Scientist: The target is the hydrogenase-2 operon protein HybE: MTEIESRIQELVDQFRRIGAMQMRDLPIYNACLEVEAVGFQALGDRWIGVLITPWFMNAILLPPARTTLDARGIGQKSQEALPAATCAFIGSGDETVGGYKSLSLHSPMDAFTSQDSARHEAQARLSALLTPPAAMPEPALTTQSPQPASAKLSRRAFLRGRRNA

The starting binder is a 79-residue minibinder: SEKARKKIKEVLKEEFPGKVEKYGEKFLDILVNLIHYQMLLKGELGDEISEEQLEEIKERAKDYFEDPSVVTSFINNSQ

The predicted pose of the binder on its target:
């Protein structure tokens, strides 16, 4: 098992323990789900993936080696550049897995009735985070312009443009 | 101290009643312990909680209800 595969398994095992020991009797615990790491892959000097648990779904920025947990960094926000956008991550971790950064995608998880549906959502959300904004132009609709270059740069309102991933 | 934790819990029940109901009393206790610990690390807590500290407590709780995974390190420290 590679070092990063071990790191991901440590993360999964830790949240399985937390689930069994502390979270399973809470109202937010979705017993239809299990802890699963989805799509972890290299992103610069860290790894990015989605962690599914019975009580949350988060994107995780994981250092490849365990770091010393800084208790003062837990709960602190930082801007992290992802391919799709700069996102506000929050510092998280524990002594077992060390520190990492977290971005909430879903909390709680009561909308998911199967592991397959949670995994599909995790894959879709991860793909969206890792897809740079489309270079596709939007037409300038006030005039009929045959300007291919300008068509490639127009996107506003677009406002909340659709992702093409 | 126990007095400070009780005050934090009271504040969170007053400020976030819907979240407290949805997440349950056990989660609230863990969250209160985490926030209390973090404020002790900053050297900020005595028997009285200032207005500035109350706002920090509320802001931290808001973030942790939104991302409950953040409390994981403190779950491991609970006995």
């Amino acid at each position: 098992m590679t070092e990063i595969e071990s790191r991901i398994q440590e993360l999964v095992d830790q949240f399985r323990r937390i689930g069994a020991m502390q979270m399973r009797d809470l109202p937010i615990y979705n017993a239809c789900l299990e802890v699963e790491a989805v799509g972890f892959q290299a992103l610069g000097d860290r790894w990015i993936g989605v962690l599914i648990t019975p009580w949350f779904m988060n994107a995780i920025l994981l250092p490849p080696a365990r770091t010393t947990l800084d208790a003062r960094g837990i709960g602190q926000k930082s801007q992290e550049a992802l391919p799709a956008a700069t996102c506000a991550f929050i510092g998280s971790g524990d002594e077992t897995v060390g520190g990492y950064k977290s971005l909430s995608l879903h909390s709680p998880m009561d909308a998911f009735t199967s592991q397959d549906s949670a995994r599909h959502e995790a894959q879709a959300r991860l793909s969206a985070l890792l897809t740079p904004p489309a270079a596709m132009p939007e037409p300038a609709l006030t005039t009929q312009s045959p300007q291919p270059a300008s068509a490639k740069l127009s996107r506003r309102a677009f406002l909340r443009g659709r992702r093409n991933a | 101290s126990e007095k400070a934790r009780k005050k934090i819990k009271e504040v969170l029940k007053e400020e976030f009643p819907g979240k407290v109901e949805k997440y349950g009393e056990k989660f609230l206790d863990i969250l209160v312990n985490l926030i209390h610990y973090q404020m002790l690390l900053k050297g900020e807590l005595g028997d009285e909680i200032s207005e500035e500290q109350l706002e920090e407590i509320k802001e931290r709780a808001k973030d942790y209800f939104e991302d409950p995974s953040v409390v994981t390190s403190f779950i491991n420290n609970s006995q």

Where does it sit?

Colleague: Across the target's helix around Q22, loops bearing I28, W55 and P108, and strands bearing G75, I90 and S104. Every complex here is a computer model, and every binding outcome a prediction rather than a measurement.

Scientist: Take the binder changes Y37E, T72F, F74R and N76D. Y37 grazes target A71, T72 and N76 skim the target, and F74 makes no lasting contact. Is predicted binding better, worse or the same?

Colleague: Worse. F72 gains target M23, I28 and W55, but binder K26 loses its hold on Q22, D25 and L26. No single change can be blamed.

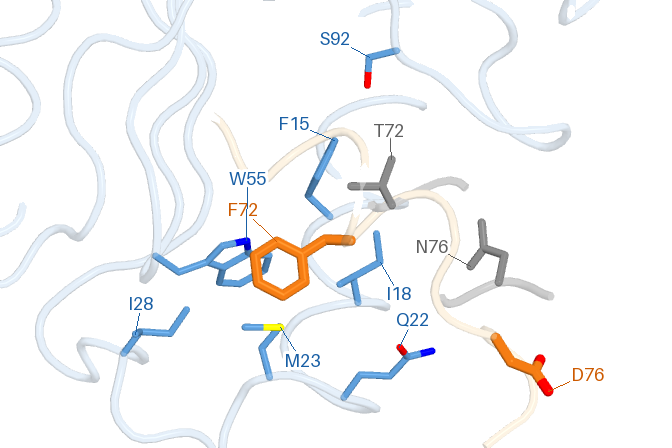
T72F and N76D near target Q22, M23, I28 and W55, with old side chains gray, new ones orange and target residues blue. These views use one predicted model apiece and draw its polar contacts as dashes; some don't hold up in repeat predictions, and the text doesn't count them.

Scientist: Rate Y23F, I30N, S69G and N77M. Y23 touches target I28, S69 touches F56 and hydrogen-bonds to N58 and S102, and the others lack stable contacts.

Colleague: Very harmful, most likely. No reliable complex emerges, so contacts cannot explain it.

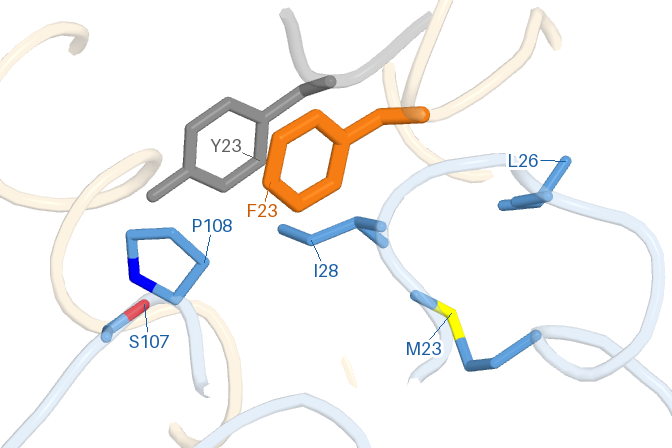
Y23F near target I28, S107 and P108.

Scientist: V70 rests against target I90. Would V70T be expected to lose grip?

Colleague: Yes, its predicted grip loosens. Threonine only brushes I90 and its surroundings. It is similar in size to valine, but its hydroxyl probably suits this greasy spot poorly.

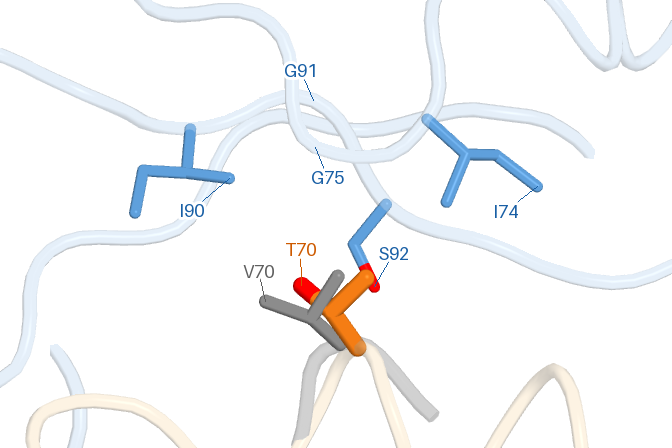
V70T near target G75, I90 and S92.

Scientist: Y64, in the binder's fourth helix, lies against target G75. How does Y64H compare?

Colleague: Far worse in the prediction, with no dependable placement. Glycine leaves the strand's backbone exposed, and the smaller histidine ring may cover it badly.

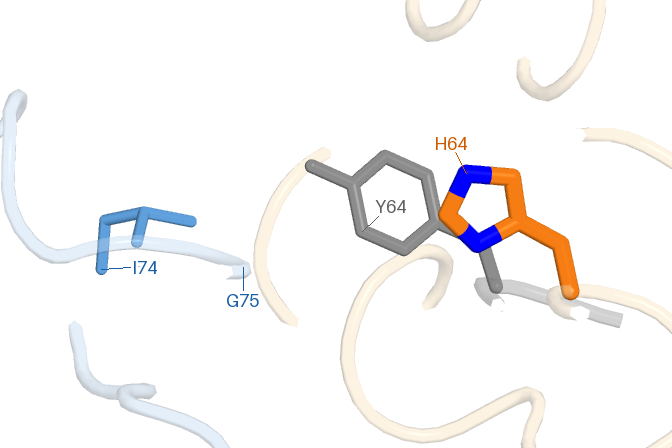
Y64H near target I74 and G75.

Scientist: Rate R60I, Y64F, F65H and D67F. R60 and F65 graze target I74 and S107, Y64 covers G75, and D67 hydrogen-bonds to N58 and S102.

Colleague: Strongly harmful, most likely. Again the binder's position is uncertain. Y64 is a suspect, but this doesn't isolate its hydroxyl.

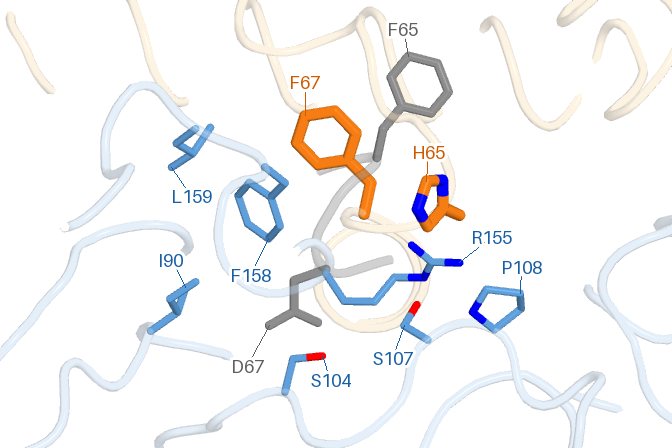
D67F and F65H near target I90, S104 and S107.

Scientist: Would K22R with N77L loosen the modelled grip? K22 touches target P108, while N77 has no settled partner.

Colleague: No, it tightens, making this the current lead. R22 keeps P108 and adds a salt bridge to target D110, plausibly through arginine's longer reach. L77 finds no stable contact, though the changes aren't tested apart.

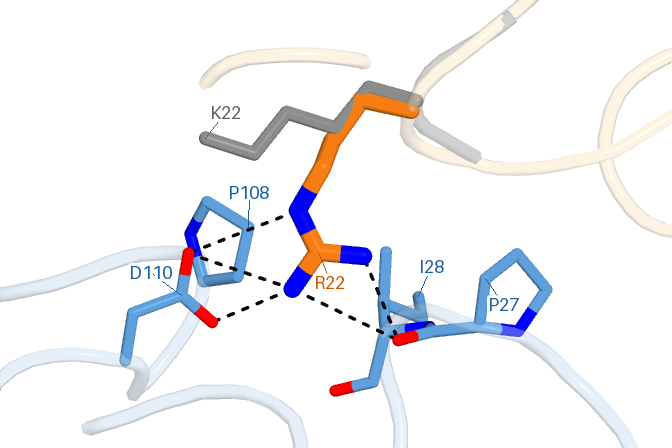
K22R near target P108 and D110.

Scientist: Are Y23L and P68L together better, worse or the same? Y23 touches target I28 and P108 and hydrogen-bonds to S107; P68 meets W55 and S107.

Colleague: Predicted to be worse. The leucines keep only I28 and W55, respectively. Both let go of the target's S107 loop, which may be the cost.

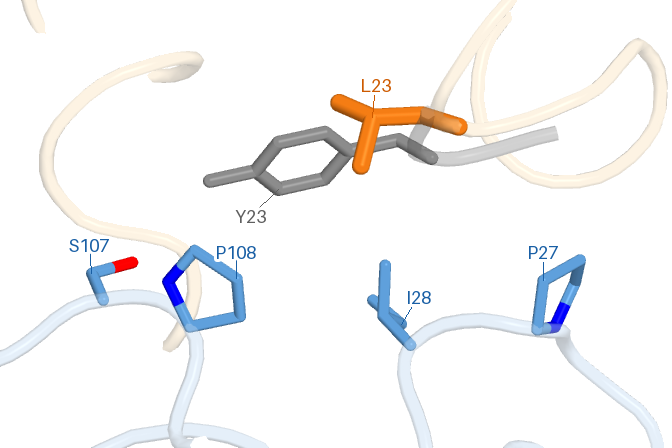
Y23L near target I28, S107 and P108.

Scientist: Rate R60K, S69D, V70I and S73N. R60 grazes target Q76, S69 contacts F56 and N58, V70 meets I90, and S73 skims the area around G93.

Colleague: Probably harmful. I70 keeps I90, and both D69 and N73 hydrogen-bond to target S92 and Y100. Burying polar groups costs them their water, which new bonds may not repay.

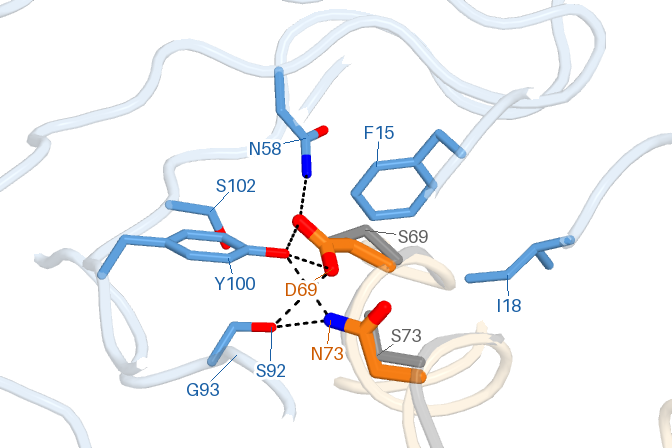
S69D and S73N near target N58, S92 and Y100.

Scientist: Would F27S with Q38Y lose grip? F27 brushes target M23 and L26, and Q38 hydrogen-bonds to the backbone of I74.

Colleague: Yes, badly, by prediction, leaving no trustworthy complex. Tyrosine may not reproduce that backbone bond, or losing F27's bulk may unsettle the binder.

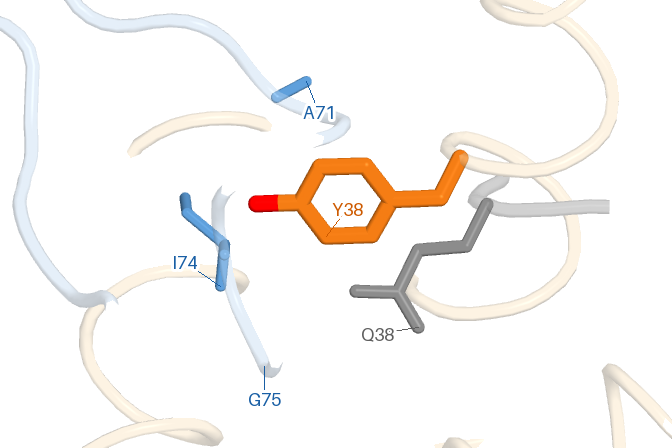
Q38Y near target A71, I74 and G75.

Scientist: In the current lead, Y64 touches target G75 and I90. Is Y64M better or worse?

Colleague: Far worse, as modelled. Methionine holds neither. Together with the histidine result, this suggests the surface needs tyrosine's broad, flat shape.

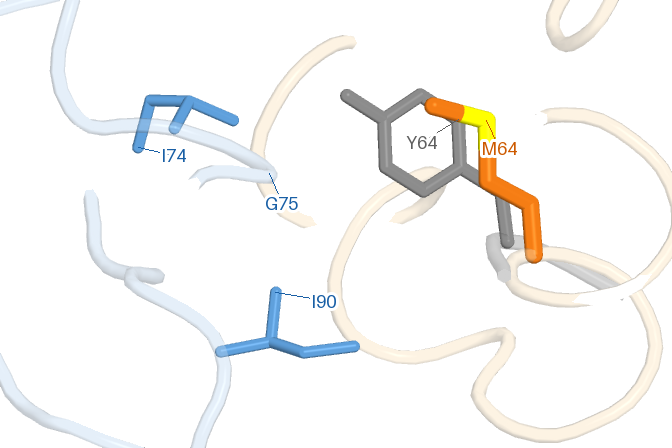
Y64M near target G75 and I90.

Scientist: Rate I30Y. I30, in the binder's third helix, has no lasting target contact.

Colleague: Beneficial, most likely, and it joins the current lead. Y30 reaches target Q22. The added surface apparently outweighs the hydrogen bonds lost from binder Y23 and K26.

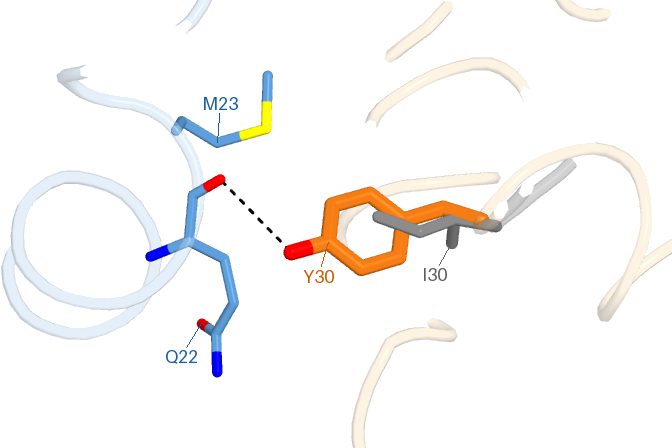
I30Y near target Q22 and M23.

Scientist: F27 only grazes target M23 and L26. Would F27Y lose grip?

Colleague: No, the predicted grip stays about the same, so F27 remains. Y27 settles against L26, but its hydroxyl gains no hydrogen bond.

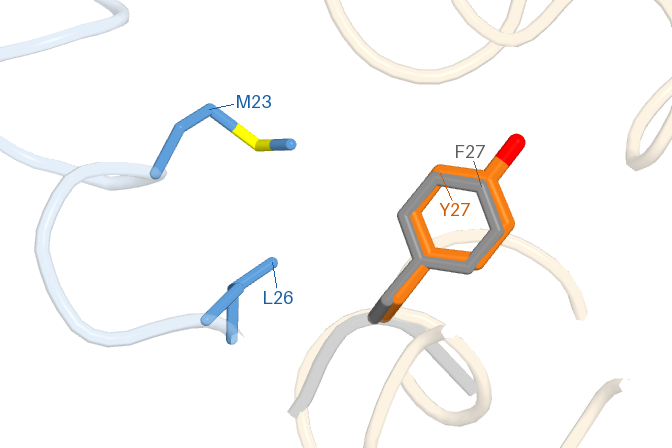
F27Y near target M23 and L26.

Scientist: How do Q38M and S73V compare? Q38 hydrogen-bonds to target I74's backbone, and S73 to S92 and Y100.

Colleague: Far worse, computationally. M38 touches target G75, and V73 meets F15, G93 and D94. Neither side chain can donate a hydrogen bond, probably leaving polar target groups unsatisfied.

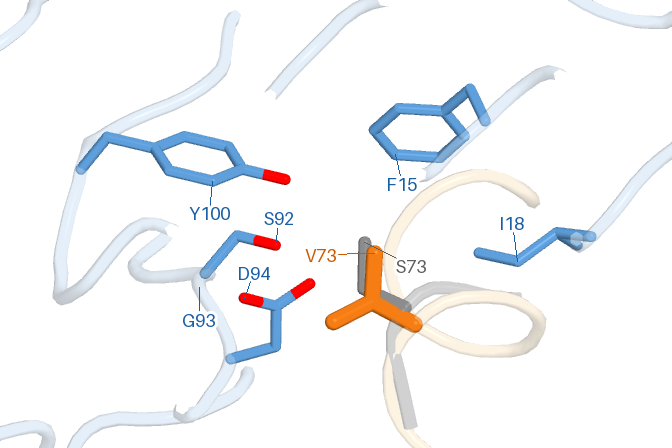
S73V near target F15, S92, G93 and Y100.

Scientist: Rate K42Q, L45A, D67N and S69G. K42 and L45 lack stable contacts. D67 touches target S104, S69 touches F56, and both hydrogen-bond to N58.

Colleague: Likely beneficial, and all four enter the current lead. N67 moves against target I90, while binder R60 and S73 gain hydrogen bonds to the backbones of G75 and G93. Removing a charge and a side chain may allow closer seating, but the credit is unassigned.

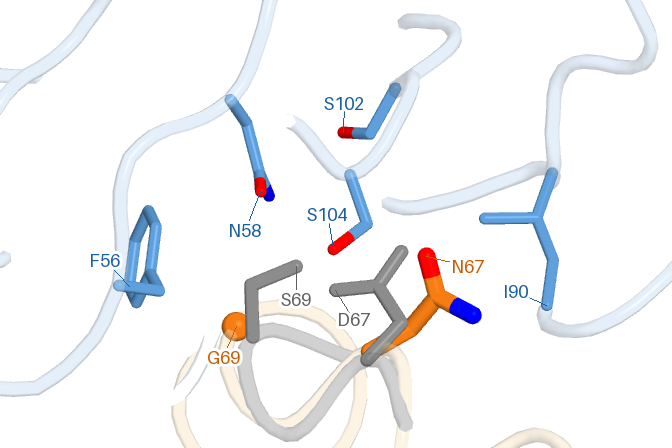
S69G and D67N near target F56, N58 and I90.

Scientist: Would R22Q, Y23F, F27W and I75Y lose grip? R22 pairs with target D110, Y23 touches I28 and P108, F27 grazes M23 and L26, and I75 meets Q22.

Colleague: Yes, it is expected to loosen. W27 makes fuller contact, but the salt bridge disappears, F23 loses P108, and Y75 loses target Q22. Those losses probably dominate.

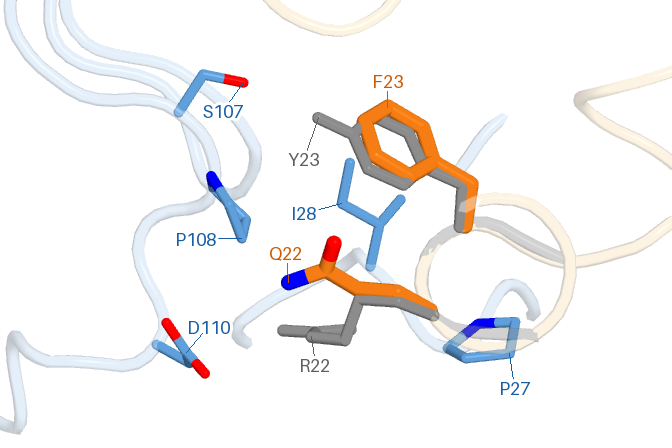
R22Q and Y23F near target I28, P108 and D110.

Scientist: Are D63Q and V70Q better, worse or the same? D63 forms a salt bridge with target K77, and V70 sits against I90.

Colleague: Predicted to be far worse. Q70 adds hydrogen bonds to target G91 and S92, but the salt bridge goes and binder Y64 leaves G75. Lost charge pairing or another polar residue beside I90 could explain it.

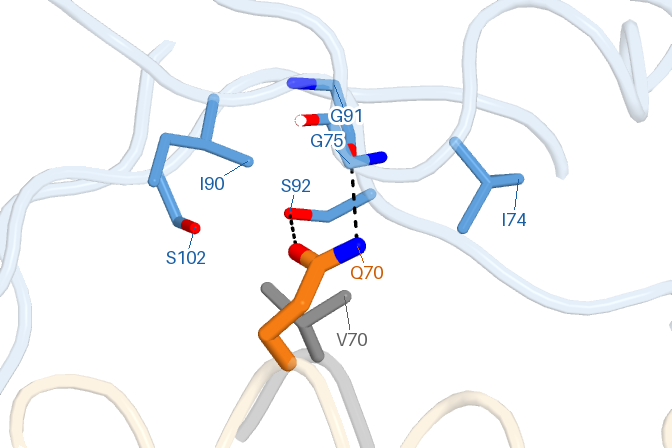
V70Q near target I90, G91 and S92.

Scientist: Rate T72L and L77W. T72 now nestles among target I18, M23 and W55, hydrogen-bonding to W55. L77 touches L69 and E95.

Colleague: Very harmful, most likely. L72 keeps those neighbors without the hydrogen bond, and W77 meets target L69, A71 and D94. The extra bulk may shift the binder, since Y23 and Y37 also lose contacts.

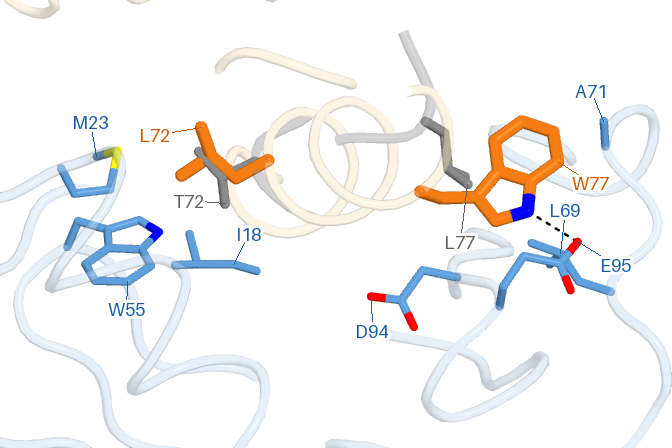
T72L and L77W near target I18, W55 and L69, with the old binder overlaid on the new pose.

Scientist: Would K26V, L41D, N67F and T72M lose grip? K26 touches target L26, L41 touches A71, N67 meets I90, and T72 bonds to W55.

Colleague: Yes, the modelled grip loosens. D41 gains a salt bridge with target R72 and F67 spreads along the S104 strand. However, M72 loses W55, and binder R22 and Y23 lose P108, which may matter more.

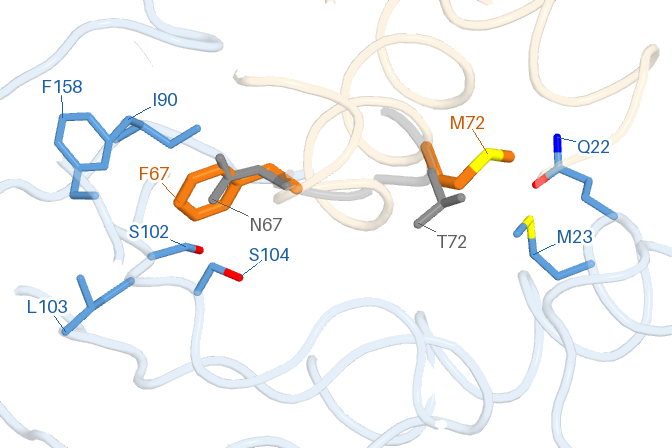
T72M and N67F near target Q22, M23, I90 and S104.

Scientist: Which design comes out best?

Colleague: The one carrying K22R, I30Y, K42Q, L45A, D67N, S69G and N77L. It has a confidently modelled interface and is predicted to bind far better than the start: SEKARKKIKEVLKEEFPGKVERYGEKFLDYLVNLIHYQMLLQGEAGDEISEEQLEEIKERAKDYFENPGVVTSFINLSQ

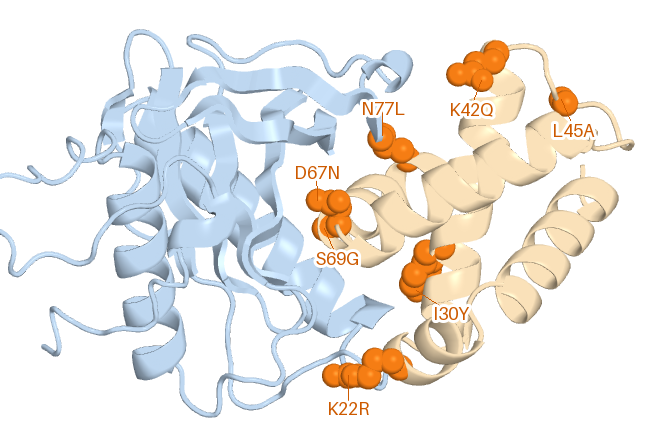
The final complex, with the target pale blue, the binder pale orange and changed side chains as orange spheres.

Scientist: So what does this target want?

Colleague: The predictions favor binder Y64 over target G75 and a compact hydrophobic V70 against I90, the positions best supported by single changes, along with Y30 reaching target Q22.

With less certainty, they favor R22 and D63 pairing with target D110 and K77, Y23 and P68 holding the S107–P108 loop, and hydrogen bonds from Q38 to target I74's backbone, T72 to W55 and S73 to G93's backbone.

They argue against replacing Y64, making position 70 polar or enlarging T72. Variants that trade away established salt bridges or anchoring hydrogen bonds often fare poorly, even when they gain contacts elsewhere.